The target was a DUF159 family protein from Brevundimonas.

Target sequence: MPFEWQDGRIPNDLGPKPSLKIRDLGLVVRLNGGRLVGSMSPWAWSAPNGKPVFNFRSEGRDFAGSDRVLILATGFYEHSTPRKPGVKLMDRFFFTMRDQPWHWIAGIVKDGCFSILTTEPGLDIAPFHKRSVVPLAPTDGVEWLTLSRDEAEIFAPLPENTLEVRVIRRDGIQRAADPAKPVPADEGGLLQGL

Starting minibinder sequence: MTEKEAIEKIKKLIEILKKENDPKYDEDIKRLEELIEKLEDEEIKKDPKKYRKAKSQVISTLFKIVAKSPYDPEMNKISDELKEFYLKKL

Structure prediction before any mutation:
């Protein structure tokens, strides 16, 4: 385990999850007392207007005072509107970090709930989606937690060939097996949990 | 522990890494040597943002060293003590 649990025990249900949904508990990892410490947190805090905040745009913000966390993932999904008219199912893509069995995703916690940070997409994501999560290699996650790298560098578009893409569904046609679940329509930004 | 003692522990870690004589540590050693200079620089210490950045870079470098190293109780003890010290000072 790349981290310790807050109370020194690993929860019985800790492990890869095929997808997370709104209000599901997700594993978040913090730096505490010189150690990486995991705990479960619901996804999405409530905005002042009552709407859930699943993703939080990083542009124009300062995260030095934020409750910075890492989300453990084997990959992540992105969805987009199909190009073919009349198709109801969203296109669905699964991204993994090249040559890594797992990676971090940068996030923050507010009001006990986490949100995933987003930024401008790099060349690996841009053909498929207009926003990017911020995936970090296993050795680089602590740079987010401590801000030992400048935020501008952390949120810069990923270099080309950092990620591999699997096209799960395009224009209503399934192109590959969905590692998270058998088919029905997906609802927004799901994470492949670990 | 004082910061002078912490810097001596960083120097001890560098000594251990140099004795291993493995090129995978070359960039870490260079980074730690540069960070010692920053941590001893009075102008940097007077600038809260620069001083905080230097301290956080020690912490992240320690994590990277330990992650690519086989188990070593001396290295891990030094790393844990330094992480604890500098995190309190951020």
């Amino acid at each position: 385990m790349p981290f310790e649990w807050q109370d020194g025990r690993i929860p019985n249900d800790l492990g890869p999850k095929p997808s997370l949904k709104i209000r599901d508990l997700g594993l978040v990892v913090r730096l505490n007392g010189g150690r990486l410490v995991g705990s479960m947190s619901p996804w999405a805090w409530s905005a002042p207007n009552g709407k859930p905040v699943f993703n939080f745009r990083s542009e124009g913000r300062d995260f030095a005072g934020s409750d910075r966390v890492l989300i453990l993932a084997t990959g992540f999904y992105e969805h987009s509107t199909p190009r073919k008219p009349g198709v109801k199912l969203m296109d669905r893509f699964f991204f993994t970090m090249r040559d890594q069995p797992w990676h971090w995703i940068a996030g923050i916690v507010k009001d006990g709930c986490f949100s995933i940070l987003t930024t401008e997409p790099g060349l690996d994501i841009a053909p498929f989606h207009k926003r990017s999560v911020v995936p970090l290699a296993p050795t680089d996650g602590v740079e987010w937690l401590t801000l030992s790298r400048d935020e501008a560098e952390i949120f810069a578009p990923l270099p080309e060939n950092t990620l591999e893409v699997r096209v799960i569904r395009r224009d209503g046609i399934q192109r590959a097996a969905d590692p998270a679940k058998p088919v029905p329509a997906d609802e927004g930004g799901l994470l492949q949990g670990l | 522990m004082t910061e002078k003692e912490a810097i001596e522990k960083i120097k001890k870690l560098i000594e251990i890494l140099k004795k291993e004589n493995d090129p995978k540590y070359d960039e870490d050693i260079k980074r730690l040597e540069e960070l010692i200079e920053k941590l001893e620089d009075e102008e940097i210490k007077k600038d809260p943002k620069k001083y905080r950045k230097a301290k956080s870079q020690v912490i992240s470098t320690l994590f990277k060293i330990v992650a690519k190293s086989p188990y070593d109780p001396e290295m891990n003890k030094i790393s844990d003590e330094l992480k604890e010290f500098y995190l309190k000072k951020l």

All structures and binding effects here were predicted by a model, so experiments might show something different.

The first candidate put isoleucine in place of the binder's Phe63, in helix 4, and ranked worse than the start. The phenyl ring had rested against a hydrophobic patch formed by the target's Leu31, Leu36 and Val142. With isoleucine, the binder could not be placed reliably, perhaps because the smaller side chain covered that patch poorly.

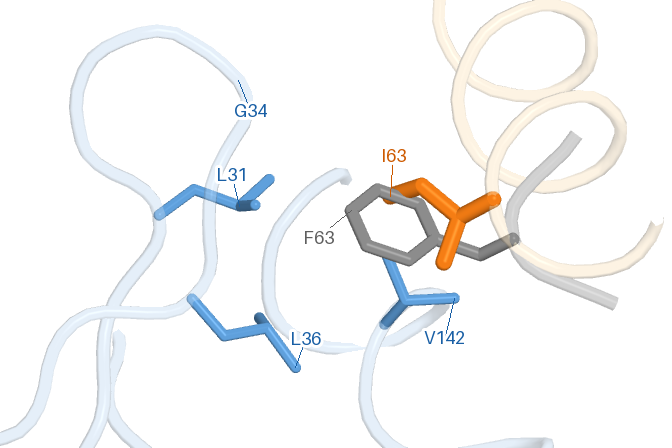
Isoleucine (orange) in place of the binder's Phe63 (gray), with target residues Leu31, Leu36 and Val142 (blue). Only one of the repeated predictions is pictured each time, with dashes for its possible hydrogen bonds; the text follows the consensus of the predictions, so the two can differ.

Lysine in place of Phe63, together with glutamine in place of Asp80 in helix 5, was predicted to weaken binding relative to the start. One edit replaced the hydrophobic ring with a charged chain, and the other removed the charge behind a salt bridge to the target's Arg35. Either could have hurt, and the binding geometry was too uncertain to assign new contacts.

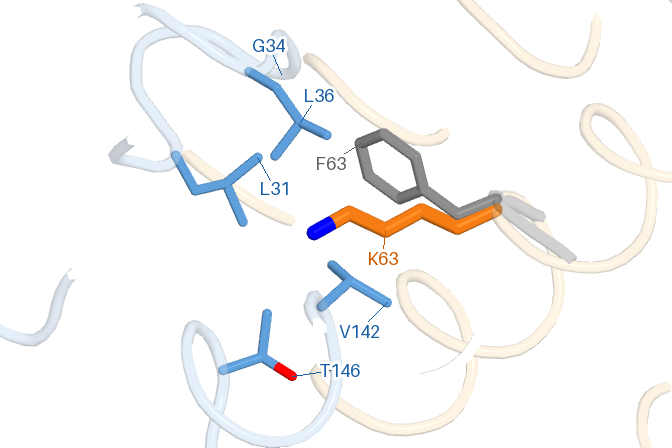
Lysine in place of Phe63, overlaid on the earlier design's pose near the target's Leu31, Leu36 and Val142.

Valine in place of Leu87, in helix 5, was expected to enhance affinity greatly, and this candidate became the current lead. Both side chains lay against the target's Leu31 and Gly34, so the local contacts did not explain the gain. Elsewhere, the binder's Lys53 and Ile59 settled against the target's Ser148 and Thr146, respectively, suggesting that helix 4 sat more snugly.

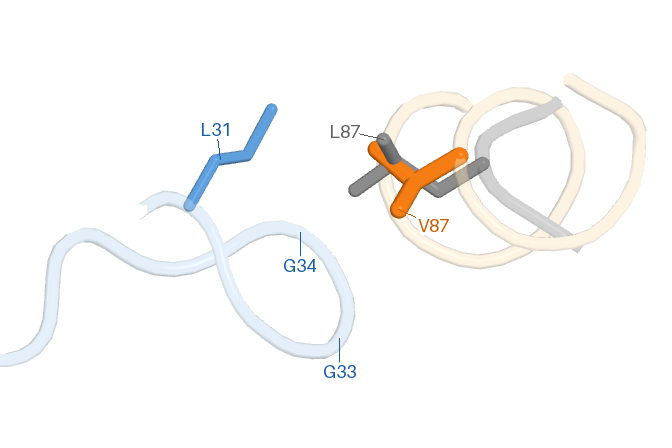
Valine in place of Leu87, beside the target's Leu31, Gly33 and Gly34.

The next candidate carried phenylalanine in place of Arg52, in helix 4, and glutamate in place of Val87. It ranked better and became the current lead. Arg52 had hydrogen-bonded to the backbone of the target's Thr146 while lying near a like charge, the target's Arg68; phenylalanine leaned on the target's Leu147 instead. Glu87 touched the target's Leu31, Asn32 and Gly33 and hydrogen-bonded to the backbone of Gly33 and Gly34. Glycine loops leave their backbone accessible, which may suit a polar partner, but neither edit could be credited alone.

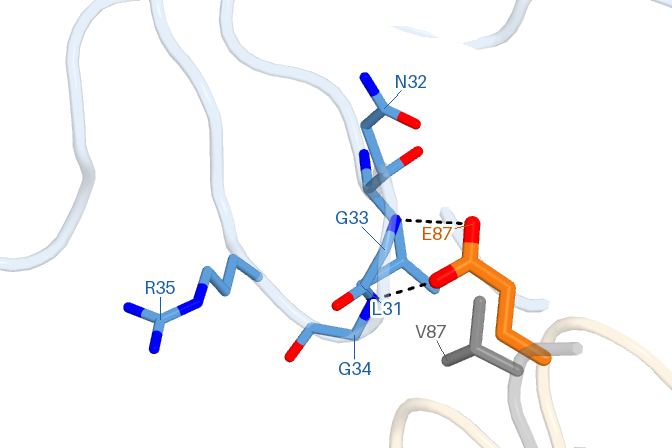
Glutamate in place of Val87, along the target's stretch from Leu31 to Arg35.

With arginine back in place of Phe52 and alanine in place of Ser56, also in helix 4, the design was expected to be a much stronger binder and took over as the current lead. Arg52 regained its backbone bond to the target's Thr146. Ala56 gave up serine's own bond to that backbone but stayed nestled against the target's Thr146 and Ser148, and the binder's Leu90 now reached Thr146 too. Alanine's small size and preference for helices may have helped, though its share could not be separated from arginine's.

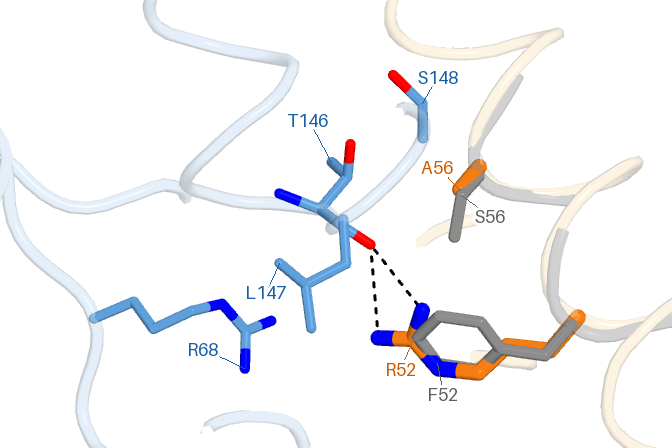
Alanine in place of Ser56 and arginine in place of Phe52, with the target's Arg68, Thr146 and Ser148.

Leucine in place of Ala56, with lysine in place of Glu84 in helix 5, was far inferior to the current lead by the score. Leucine still met the target's Thr146 and Ser148, but the binder's Arg52 and Ile59 lost hold of Thr146, as if the added bulk had displaced them. Lys84 only grazed the target's Gly33, where glutamate had rested.

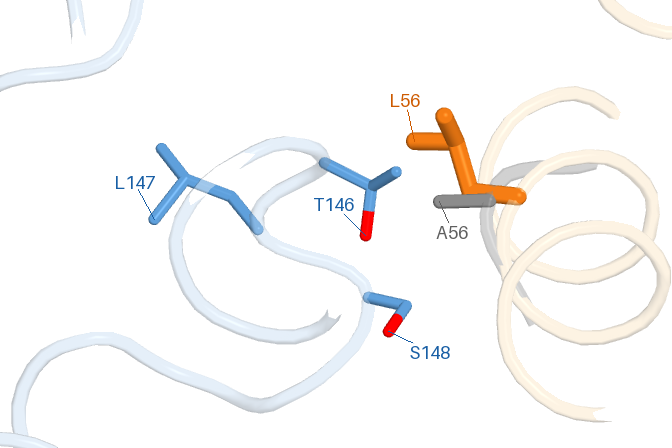
Leucine in place of Ala56, facing the target's Thr146, Leu147 and Ser148.

Phenylalanine in place of Ser60, in helix 4, was predicted to weaken binding sharply. The serine had hydrogen-bonded to the target's Ser148, whereas the ring pressed against the target's Val142 and Glu143. The binder's Lys64 lost its salt bridge to Glu143, and its Leu90 left the target's Thr146. The new packing apparently could not repay those losses.

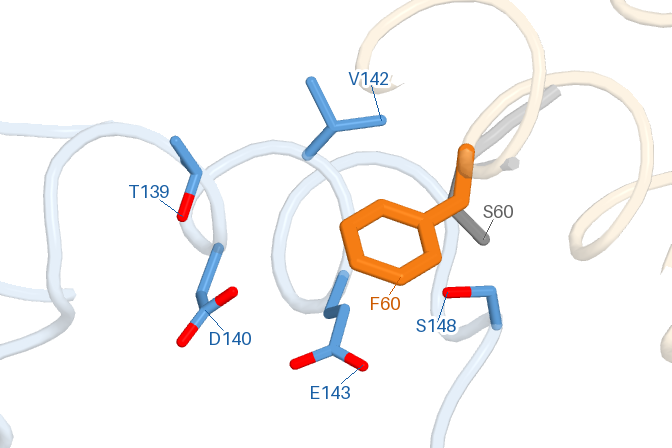
Phenylalanine in place of Ser60, near the target's Val142, Glu143 and Ser148.

Leucine in place of Glu84 and asparagine in place of Glu87 left the ranking about the same, so the current lead stayed. Leucine kept the contact with the target's Gly33, and asparagine preserved the hydrogen bonds to the backbone of Gly33 and Gly34. This suggested that the loop did not require negative charge at either binder position.

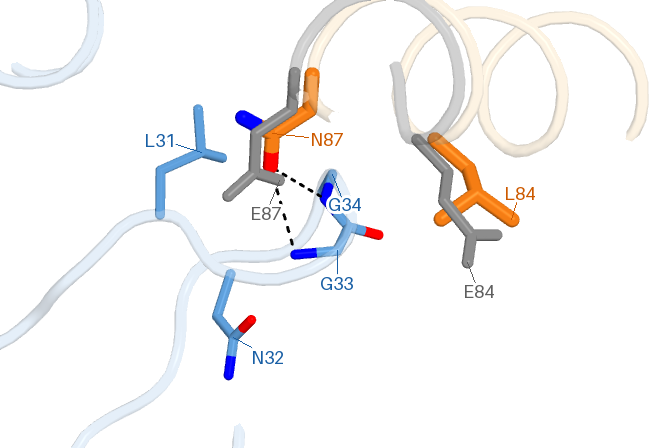
Asparagine in place of Glu87 and leucine in place of Glu84, with the target's Leu31 through Gly34.

Serine in place of Lys83, in helix 5, was expected to leave affinity essentially unchanged and was not carried forward. Both residues lay against the target's Gly34, so lysine's length and charge seemed to add little.

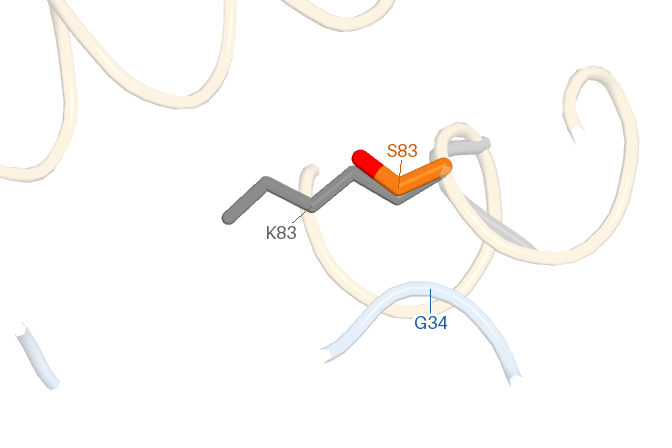
Serine in place of Lys83, next to the target's Gly34.

A candidate with methionine in place of Arg52 ranked worse than the current lead. The edit removed the positive charge near the target's Arg68, but also the hydrogen bond to the backbone of the target's Thr146, and methionine found no lasting partner. That bond was probably worth more than the repulsion cost.

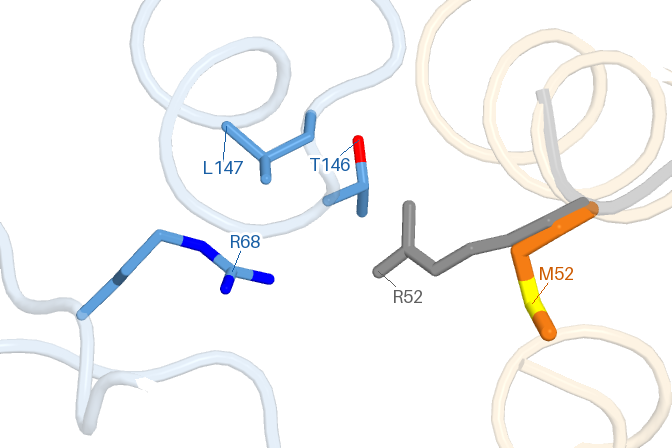
Methionine in place of Arg52, with the target's Arg68, Thr146 and Leu147.

Leucine in place of Lys83, combined with valine in place of Glu87, was expected to reduce affinity substantially. Leu83 touched the target's Gly34 as lysine had. Valine met the target's Leu31 and Gly34, but its side chain could not hydrogen-bond to the loop, and the binder's Glu84 slipped away from the target's Gly33. The missing bonds were a plausible cause, although the leucine may also have contributed.

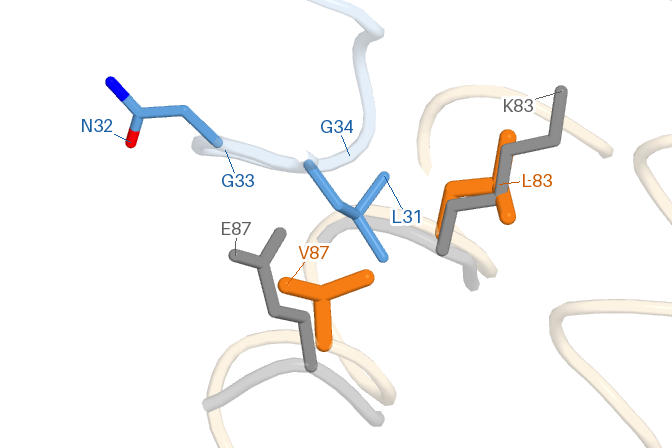
Valine in place of Glu87 and leucine in place of Lys83, beside the target's Leu31 through Gly34.

Glutamine in place of Ala56 ranked far worse than the current lead. It kept alanine's contacts, reached the target's Leu147 and hydrogen-bonded to the backbone of the target's Thr146. However, the binder's Arg52 lost its bond to that backbone, and its Leu90 lost contact with Thr146. The larger side chain seemed to gain its contacts at the expense of other binder residues.

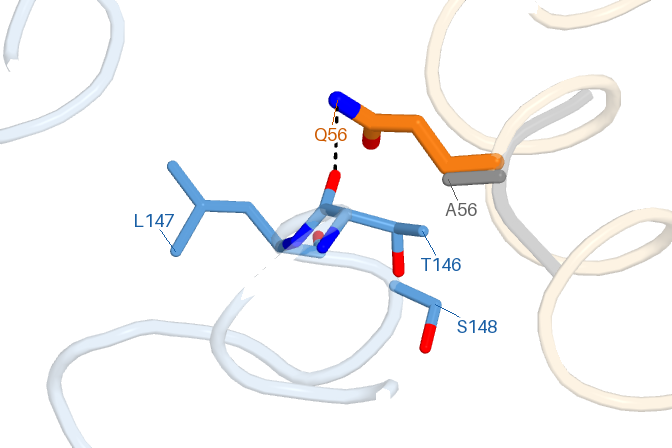
Glutamine in place of Ala56, facing the target's Thr146, Leu147 and Ser148.

With histidine in place of Phe63 and threonine in place of neighboring Lys64, the candidate was expected to be a much weaker binder. The smaller, more polar ring kept only Val142 of the target's hydrophobic patch. Lysine had lain along the target's Thr139 and formed salt bridges with Asp140 and Glu143 on the same target helix, while threonine merely brushed Thr139. Both losses could have mattered.

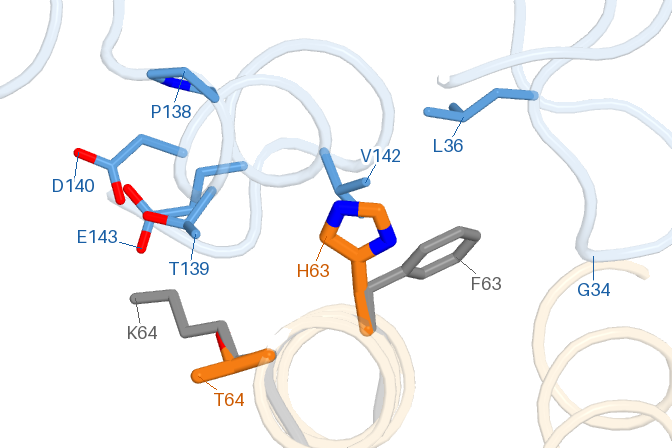
Histidine in place of Phe63 and threonine in place of Lys64, near the target's Leu36, Thr139, Asp140, Val142 and Glu143.

Tyrosine in place of Ala56 and glutamine in place of Glu84 gave a candidate far inferior by the score. Tyrosine stayed against the target's Thr146 and Ser148, but the binder's Arg52, Ile59 and Leu90 all lost their interactions with Thr146, again suggesting crowding. Gln84 only skimmed the target's glycine loop, where glutamate had sat against Gly33.

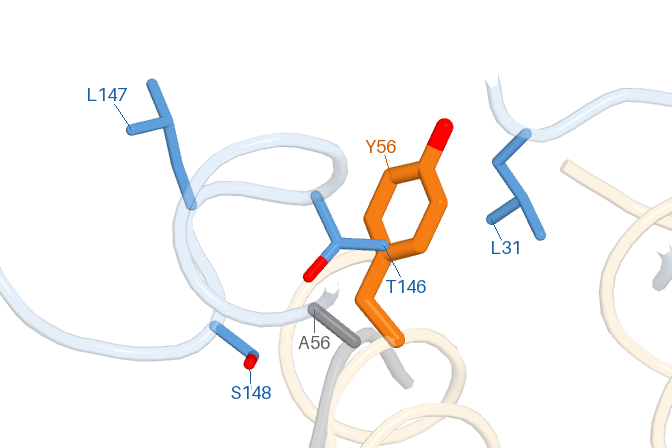
Tyrosine in place of Ala56, with the target's Leu31, Thr146, Leu147 and Ser148.

Isoleucine in place of Phe63, this time with aspartate in place of Glu84, was predicted to weaken binding greatly relative to the current lead. Isoleucine reached the target's Val142 but not its Leu31 or Leu36, and the shorter aspartate hardly met the target's Gly33. The binder's Lys64 also lost its salt bridge to the target's Asp140. Poorer coverage of the hydrophobic patch likely played a part.

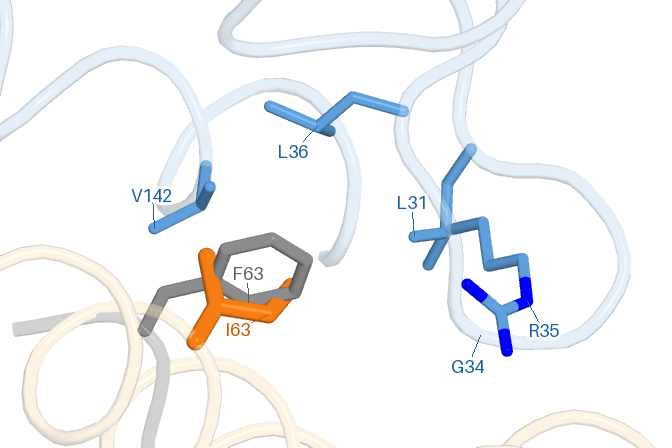
Isoleucine in place of Phe63, among the target's Leu31, Arg35, Leu36 and Val142.

Glutamate in place of Lys53 and tyrosine in place of Phe63, both in helix 4, ranked far worse than the current lead. Tyrosine kept the ring's hydrophobic contacts and added a hydrogen bond to the backbone of the target's Gly34. Glu53 lost lysine's salt bridge to the target's Asp150 and made only glancing contact with the target's Ser148. The charge reversal was the more evident suspect, but a cost of burying tyrosine's hydroxyl could not be excluded.

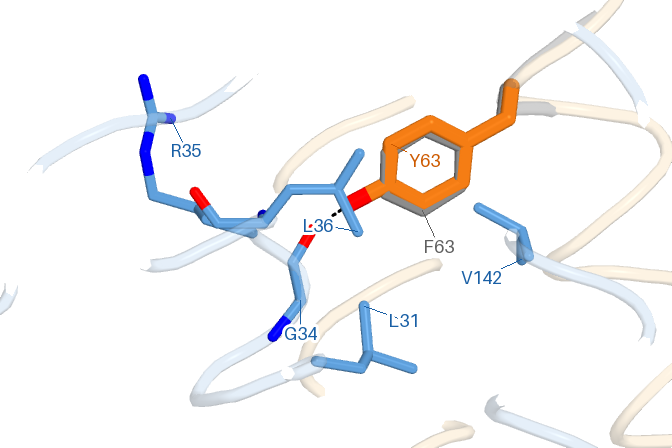
Tyrosine in place of Phe63, near the target's Leu31, Gly34, Leu36 and Val142.

The best design overall was the fifth candidate, which ranked far better than the start. Its net edits were alanine in place of Ser56 and glutamate in place of Leu87, and its interface was predicted with confidence.

Final sequence: MTEKEAIEKIKKLIEILKKENDPKYDEDIKRLEELIEKLEDEEIKKDPKKYRKAKAQVISTLFKIVAKSPYDPEMNKISDELKEFYEKKL

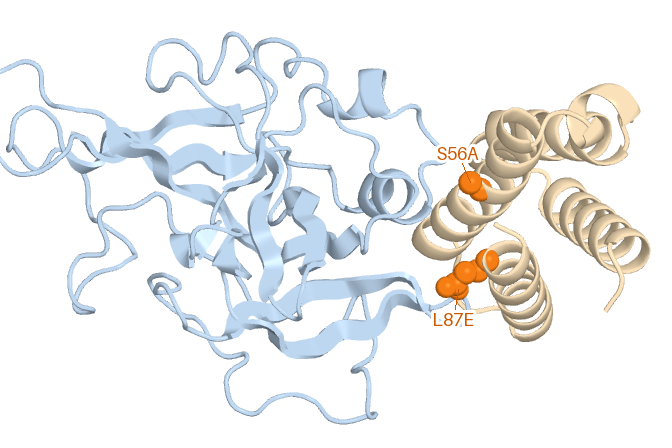
The whole final complex, with the target in pale blue, the binder in pale orange and the changed side chains, Ala56 and Glu87, as orange spheres.

The predictions favored a binder whose helix 4 carried most of the interface. Phenylalanine at position 63 covered the target's Leu31, Leu36 and Val142, while lysines at 53 and 64 paired with the target's Asp150 and with its Asp140 and Glu143, respectively. Around the target's Thr146 and Ser148, the preferred binder had a small residue such as alanine at 56, hydrogen bonds from Arg52, Gln57 and Ser60, and nonpolar contact from Ile59 and Leu90.

On helix 5, the predictions favored a polar side chain at 87, glutamate or apparently asparagine, able to bond to the backbone of the target's Gly33 and Gly34. Binder positions 83 and 84 tolerated some variation. The changes to avoid, several of them seen only in paired edits, were bulk at 56 or 60, a smaller or more polar replacement for Phe63, methionine at 52, and loss of the positive charge at 53 or 64.